Recognition of archaeal SRP54 by a nanobody

The site on the archaeal signal recognition particle 54 kDa protein (SRP54) posed a problem of mixed chemistry. Its helices and loops presented methionine, leucine and tryptophan alongside amides and charged side chains. A partner had to cover nonpolar surface while compensating any polar group that it deprived of water.

Target sequence: MVKDDQLEQQEERMERWRYVIQSMTKEEKADPDIINASRVKRIARGSGWPEHEVKELLKAYKNSKTMMKASKGRQLQGMLRKMGL

Starting nanobody sequence: QVQLQESGGGLVQAGGSLRLSCAASGSISIGGLSGWYRQAPGKEREFVAAITYRGDTAYADSVKGRFTISRDNAKNTVYLQMNSLKPEDTAVYYCAVLTLRPPPDLYWGQGTQVTVSS

Predicted complex (target, then binder):
């Protein structure tokens, strides 16, 4: 059982990450490894969030893509989307 | 340093049951996304089951209705209950944890062997 404040923090974080993902190009979403420092700055400006938050999302996003490589089902993809990834 | 420790694997006859455990060290919170993957000899690693911090679950089609993923937040442990085991379930089972706390990271266990004999 997750405490209510931990759940609220995760939901707030996922909303912030949605804006960051919306500021990424199709190519960046498909291959986050191409995102250099210049692209981080552009994404931060486009999302309205600091570069630090963008970098944290990108690490989580890369890790979610790694988990997806071993999955062919749409259920895990749906779960990651609900988590903002 | 051992970050994720799987246990509960072993040899079981077809139709039997096993319960896998994945205990995360206290520095790793399972409160993000936790899951199980498996890899049989000569095959690529495949997804088995996952559970989110909210308790939402997902399963590979091949295990739906037979396997149940769960977690115990107080023990920082993720479980996989495997019922009605088939020889096709024979594989090394890996625990995976995606943390969402800064810094977010993806952790893998070393794996536990599950062998289902006919």
């Amino acid at each position: 059982m997750v405490k209510d404040d931990q759940l609220e923090q995760q939901e707030e974080r996922m909303e912030r990450w949605r804006y960051v993902i919306q500021s990424m190009t199709k190519e960046e979403k498909a291959d986050p490894d191409i995102i250099n420092a210049s692209r981080v700055k552009r994404i931060a400006r486009g999302s309205g969030w600091p570069e630090h938050e963008v970098k944290e999302l990108l690490k989580a996003y890369k890790n979610s893509k790694t988990m997806m490589k071993a999955s062919k089902g749409r259920q895990l993809q749906g779960m990651l989307r609900k988590m903002g990834l | 340093q051992v970050q994720l420790q799987e246990s509960g694997g072993g040899l079981v006859q077809a139709g039997g049951s096993l319960r896998l455990s994945c205990a995360a060290s206290g520095s790793i919170s399972i409160g993000g996304l936790s899951g199980w993957y498996r890899q049989a000899p000569g095959k690529e690693r495949e997804f088995v089951a996952a559970i989110t911090y909210r308790g939402d679950t997902a399963y590979a089609d091949s295990v739906k209705g037979r396997f149940t993923i769960s977690r115990d937040n107080a023990k920082n442990t993720v479980y996989l209950q495997m019922n009605s085991l088939k020889p096709e379930d024979t594989a090394v089972y890996y625990c995976a944890v995606l943390t969402l706390r800064p810094p977010p990271d993806l952790y893998w266990g070393q794996g536990t062997q599950v062998t289902v004999s006919s």

All complexes described here were computed models, and the binding outcomes were predictions drawn from them, not measurements. Residues are numbered sequentially along each chain, without an antibody numbering scheme, and CDR1 to CDR3 are the nanobody's binding loops. Every mutation was made in the binder, on the best design so far, called the baseline.

1. The first variant had tyrosine in place of Leu33 in CDR1 and leucine in place of Tyr59 in CDR2. Leu33 had rested against target Met67, Leu80 and Met83, while the Tyr59 backbone hydrogen-bonded to target Gln75. In predicted binding, the advantage went to the baseline. The variant could not be placed reliably on the target. A phenol may have suited the nonpolar patch poorly, although the mutations were not tested separately.

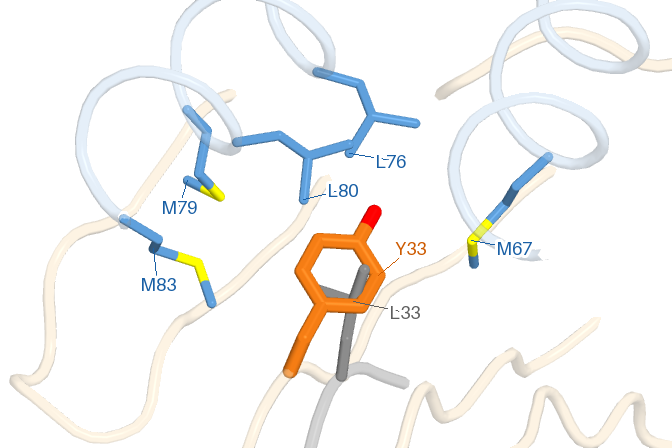
Tyrosine in place of Leu33 near target Met67, Leu80 and Met83, with the old side chain gray, the new one orange and target residues blue. Throughout, dashed lines are the polar contacts of just the one model drawn; the text follows the consensus of the predictions, so the two can differ.

2. This variant carried glutamine in place of Asp56 and threonine in place of Tyr59 in CDR2, with tyrosine in place of Leu98 in CDR3. On the target, Asp56 had grazed Met79, Tyr59 had bonded to Gln75, and Leu98 had covered Asn63, Ser64 and Met67. In terms of computed binding, the combination was a step backward. No dependable pose emerged, so crowding by the ring at position 98 remained a conjecture.

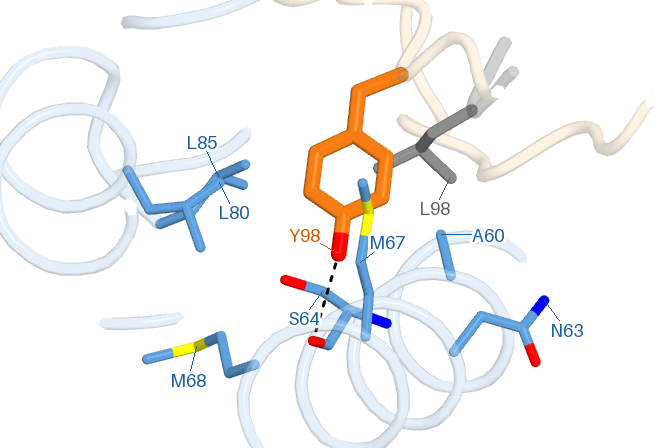
Tyrosine in place of Leu98, near target Asn63, Ser64 and Met67.

3. CDR3 received serine in place of Arg101 and alanine in place of Pro104. Arg101 had scarcely reached target Gln6, whereas Pro104 lay against target Glu56 and Ala60. Recognition was predicted to improve, and both mutations entered the baseline. Ser101 brushed target Gln10 and Arg13, while Ala104 packed against target Lys59 and Ala60 and made backbone hydrogen bonds to Glu56 and Asn63. Binder Tyr59 and Leu100 lost backbone bonds to the target. Removing proline freed an amide NH and probably let the loop settle differently, but either mutation could have contributed.

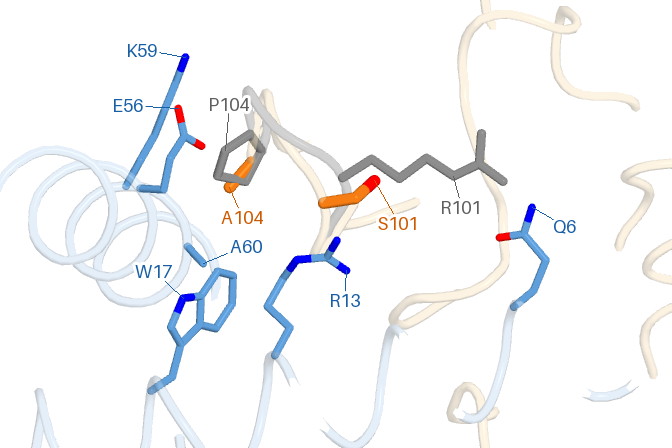
Alanine in place of Pro104 and serine in place of Arg101, with target Gln6, Arg13, Glu56, Lys59 and Ala60.

4. Serine was put in place of Thr57, a CDR2 residue in marginal contact with target Met79. Variant and baseline tied in predicted binding, and threonine was kept. Serine touched Met79 just as lightly, while binder Leu100 regained its backbone bond to target Arg13 and binder Arg54 lost packing against target Glu11. The threonine methyl group apparently mattered little.

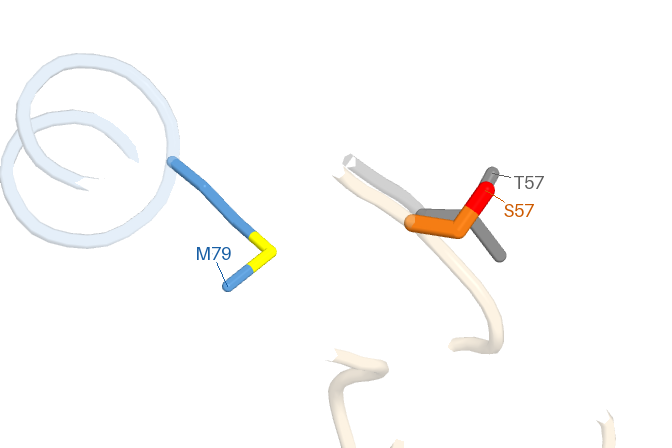
Serine in place of Thr57, beside target Met79.

5. Also in CDR2, serine was put in place of Thr52, which had lain against target Met79 and Met83. For modelled binding this was an improvement, and it was carried forward. Serine retained both contacts, and the backbone bond from binder Tyr59 to target Gln75 returned. Shedding the methyl branch may have allowed the loop to seat more comfortably against the methionines.

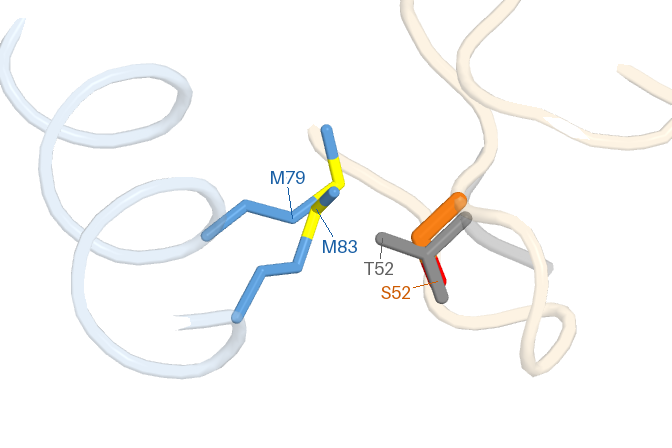
Serine in place of Thr52, beside target Met79 and Met83.

6. CDR3 was given alanine in place of Leu98, tyrosine in place of Leu100 and lysine in place of Ala104. Leu98 had covered target Asn63, Ser64 and Met67. The Leu100 backbone by then bonded to target Gln10 and Arg13, and that of Ala104 to target Glu56 and Asn63. Recognition was predicted to deteriorate sharply, and the baseline stood. No credible complex was obtained. Removing packing at one position while adding bulk at the others plausibly spoiled the loop's fit.

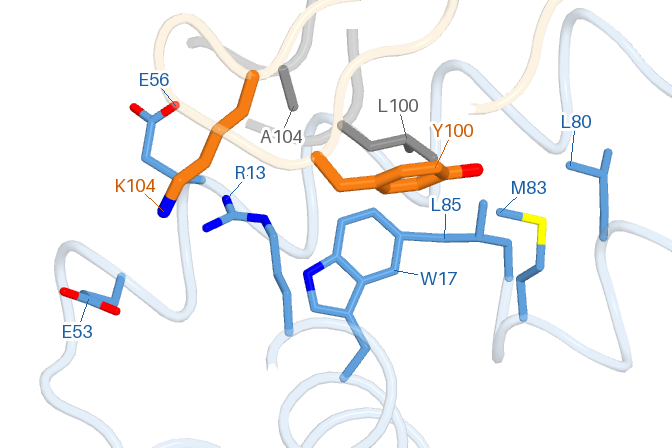
Tyrosine in place of Leu100 and lysine in place of Ala104, with target Arg13, Trp17, Glu56 and Met83.

7. This variant combined histidine in place of Tyr53 and valine in place of Ala58 in CDR2 with glycine in place of Pro103 in CDR3. Tyr53 had contacted target Leu7, Gln10, Met14 and Met83 and hydrogen-bonded to Glu11. Ala58 had met target Gln75 and Met79, and Pro103 had skimmed target Glu56 and Lys59. The predicted advantage lay with the variant, which became the baseline. His53 kept only the methionine contacts, Val58 kept alanine's partners, and Gly103 remained peripheral. Elsewhere, binder Ser29 hydrogen-bonded to target Gln10, binder Arg45 paired backbones with target Ser71, and binder Glu46 packed against target Lys72, while binder Phe47 lost its bond to target Ala70. The gain may have reflected this broader reseating, which could not be assigned to one mutation.

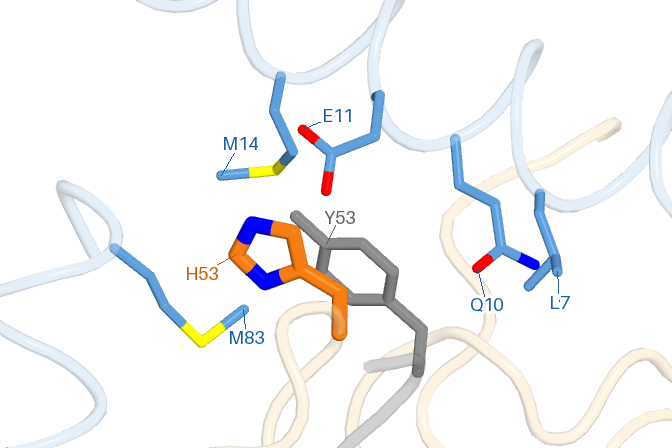
Histidine in place of Tyr53, among target Leu7, Gln10, Glu11, Met14 and Met83.

8. Isoleucine in place of Leu33 was paired with proline in place of Ile51 in CDR2. Leu33 had leaned on target Met67 and Leu80, and Ile51 had hardly touched target Met79. In computed binding, the pair was a long step backward and was discarded. The pose shifted, leaving Ile33 without a steady partner and Pro51 just reaching target Ser71. Branching near the backbone at position 33, or proline's distortion of the chain, could have been responsible.

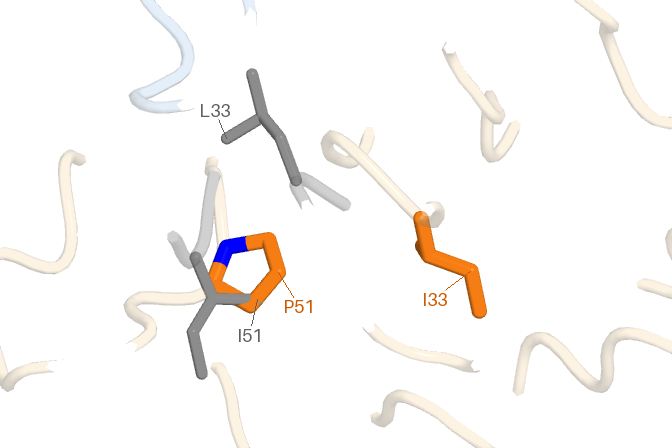
Isoleucine in place of Leu33 and proline in place of Ile51, with the baseline binder superimposed on the variant's pose.

9. The next variant had glycine in place of Val58, phenylalanine in place of Leu100 and tyrosine in place of Leu106. Val58 had contacted target Gln75 and Met79. In CDR3, Leu100 had met target Gln10, Met14 and Trp17, and Leu106 target Asn63, Thr66 and Met67. The baseline held a large advantage in predicted binding. Both rings kept the leucines' partners, and Phe100 added target Met83, but Gly58 made no lasting contact and binder Arg45 and Glu46 lost their holds on target Ser71 and Lys72. The added bulk, the missing valine or both may have unsettled the fit.

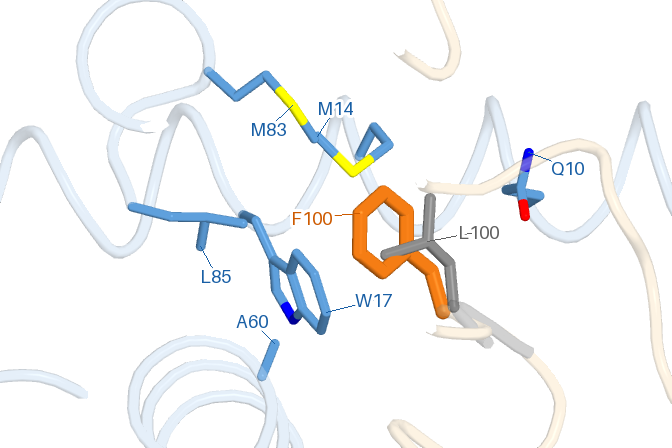
Phenylalanine in place of Leu100, near target Gln10, Met14, Trp17 and Met83.

10. Isoleucine was put in place of Thr57, which still only grazed target Met79. Recognition was expected to deteriorate, so threonine stayed. Isoleucine gained no real packing, and binder Arg45 and Phe47 lost their backbone bonds to target Ser71. Since serine had been tolerated, this position seemed to prefer a small, hydroxyl-bearing side chain.

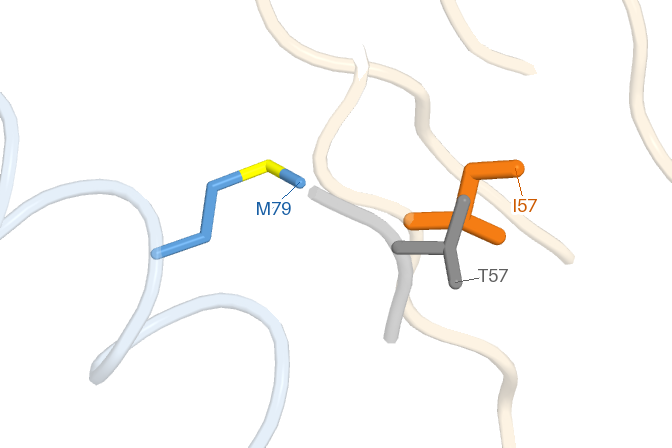
Isoleucine in place of Thr57, beside target Met79.

11. Proline in place of Ala50 in CDR2 accompanied alanine in place of Pro102 and lysine in place of Leu106 in CDR3. On the target, Ala50 had lightly touched Leu76 and Met79, the Pro102 backbone had bonded to Arg13, and Leu106 had covered Asn63, Thr66 and Met67. In modelled binding, this was a major retreat from the baseline, which was retained. The variant's placement was too uncertain to interpret. A charge beside target Met67 and altered backbone constraints were both possible causes.

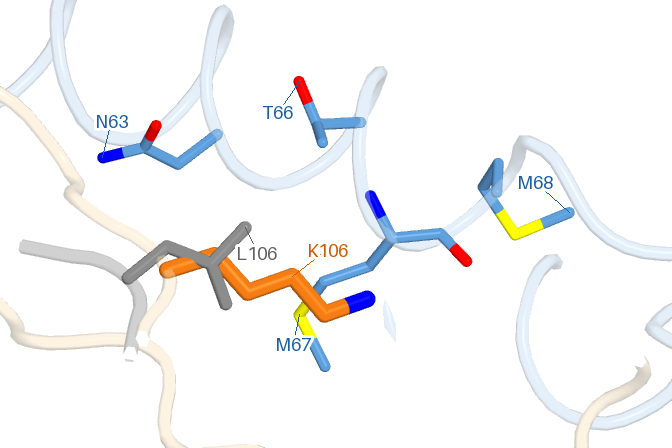
Lysine in place of Leu106, with the variant superimposed on the baseline pose near target Asn63, Thr66, Met67 and Met68.

12. Serine was put in place of Thr99, a CDR3 residue with no persistent target contact. The comparison of predicted binding favored the baseline. Serine likewise found no partner, while binder Leu100 lost packing against target Gln10 and binder His53 gained a hydrogen bond to target Glu11. The contacts gave no clear explanation, though threonine may have helped to shape the loop.

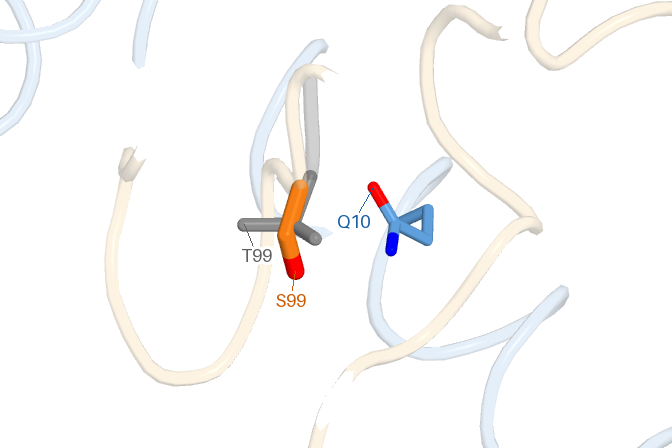
Serine in place of Thr99, with target Gln10.

13. CDR1 received leucine in place of Gly26 and alanine in place of Gly31. Gly26 had made glancing contact with target Lys3, and Gly31 with target Leu7 and Gln10. Binding was computed to slip backward, and both glycines were kept. Leu26 merely brushed target Gln6, Ala31 added nothing, and the backbone pairing of binder Phe47 reverted from target Ser71 to Ala70. Either glycine may have permitted a conformation less accessible to other residues.

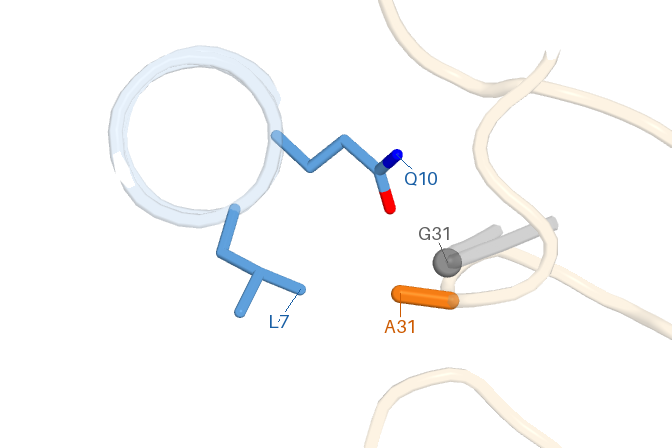
Alanine in place of Gly31, near target Leu7 and Gln10.

14. Glycine was put in place of Ser101 in CDR3, which in this baseline hydrogen-bonded to target Gln9. In terms of predicted binding, the mutation was a large step backward and was not adopted. Gly101 made a backbone bond to target Gln10 instead, while binder Ser29 lost its bond to that residue and framework contacts with target Ser71 and Lys72 were lost. Serine probably steadied the loop through its hydrogen bond, its lower flexibility or both.

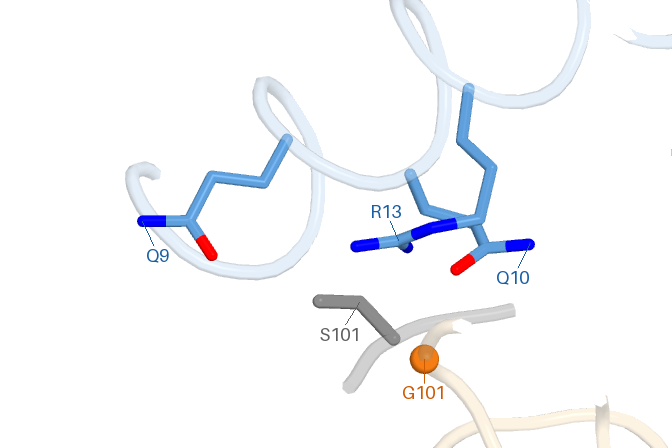
Glycine in place of Ser101, near target Gln9, Gln10 and Arg13.

15. This variant had phenylalanine in place of Leu100 and tryptophan in place of Leu106. The former leucine had rested on target Gln10, Met14 and Trp17, the latter on target Asn63, Thr66 and Met67. Recognition was predicted to deteriorate greatly, and the leucines remained. Phe100 packed against target Arg13, Met14 and Trp17 but lacked the backbone bond to Arg13. Trp106 hydrogen-bonded to target Ser64, yet target Met67 lost its packing with binder Leu33 and its bond to binder Tyr37. The rings seemed to make their contacts at the expense of existing ones.

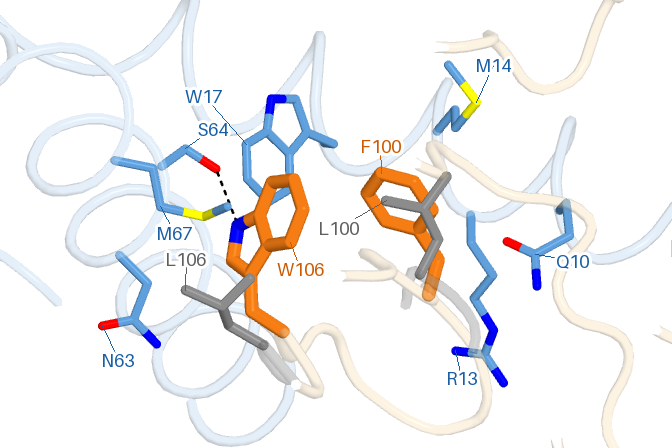
Phenylalanine in place of Leu100 and tryptophan in place of Leu106, with target Arg13, Met14, Trp17, Ser64 and Met67.

16. Phenylalanine was put in place of Ser52, which had sat against target Met79. The predicted advantage went to the baseline by a wide margin. The ring reached target Met79, Lys82 and Met83, but binder Arg45 lost its backbone bond to target Ser71, and binder Glu46 its salt bridge to target Lys72. Together with serine's edge over threonine, this suggested that bulk here pushed the binder out of its preferred seat.

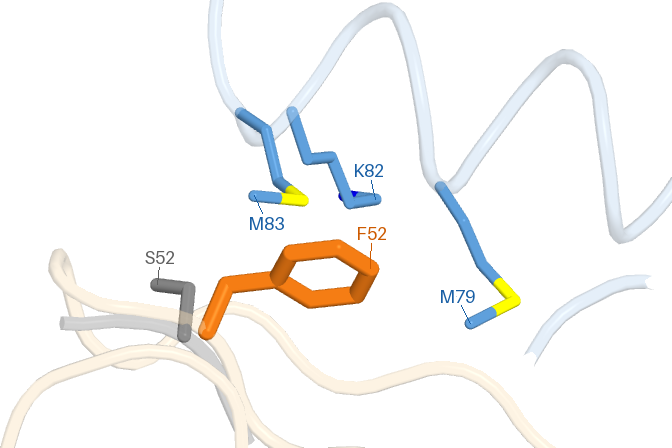
Phenylalanine in place of Ser52, beside target Met79, Lys82 and Met83.

17. Aspartate was put in place of Ala50, which had lain at the fringe of target Leu76 and Met79. For computed binding this was a severe setback, and alanine was kept. Asp50 formed a salt bridge with target Lys82, but framework contacts with target Ala70, Ser71 and Lys72 were lost. The ion pair probably could not repay the cost of bringing a carboxylate up to a nonpolar surface.

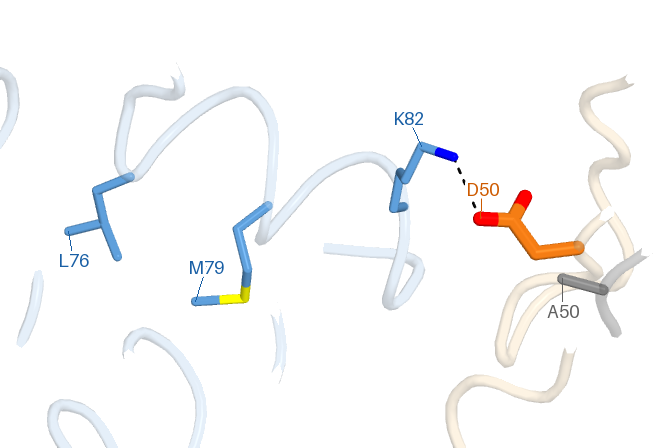
Aspartate in place of Ala50, near target Leu76, Met79 and Lys82.

The best design overall was variant 7, with Ser52, His53, Val58, Ser101, Gly103 and Ala104 as its differences from the start. Its complex was modelled with confidence, and it was predicted to bind far better than the starting nanobody.

Final sequence: QVQLQESGGGLVQAGGSLRLSCAASGSISIGGLSGWYRQAPGKEREFVAAISHRGDTVYADSVKGRFTISRDNAKNTVYLQMNSLKPEDTAVYYCAVLTLSPGADLYWGQGTQVTVSS

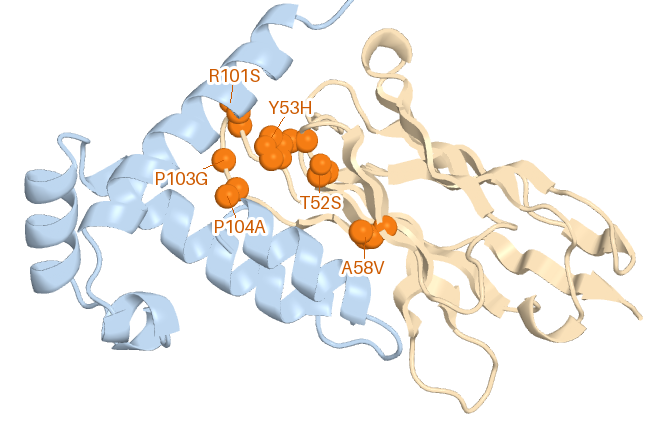
The whole final complex, with the target pale blue, the binder pale orange and the side chains that differ from the start as orange spheres.

The predictions favored moderate aliphatic side chains over the target's nonpolar surface: binder Leu33, Leu98 and Leu106 around target Met67, binder Leu100 against target Met14 and Trp17, and binder Val58 against target Met79. Polar contacts surrounded this core. The binder's framework, through Tyr37 and Glu44 to Phe47, held the target from Met67 to Gly73, while binder Arg54 and Asp105 formed salt bridges with target Glu11 and Lys59, respectively. Small residues were favored at several other binder positions: alanine at 50, serine at 52 and 101, threonine or serine at 57 and, on the evidence of a paired mutation, alanine at 104.

The predictions disfavored bulk at binder positions 52 and 57, negative charge at 50, serine at 99 and glycine at 101, along with every combination that replaced a core leucine or the CDR1 glycines at 26 and 31. Above all, they favored preserving the fit of the whole interface, since a new ring contact or salt bridge repeatedly came with losses elsewhere, often at the target's Ser71 and Lys72.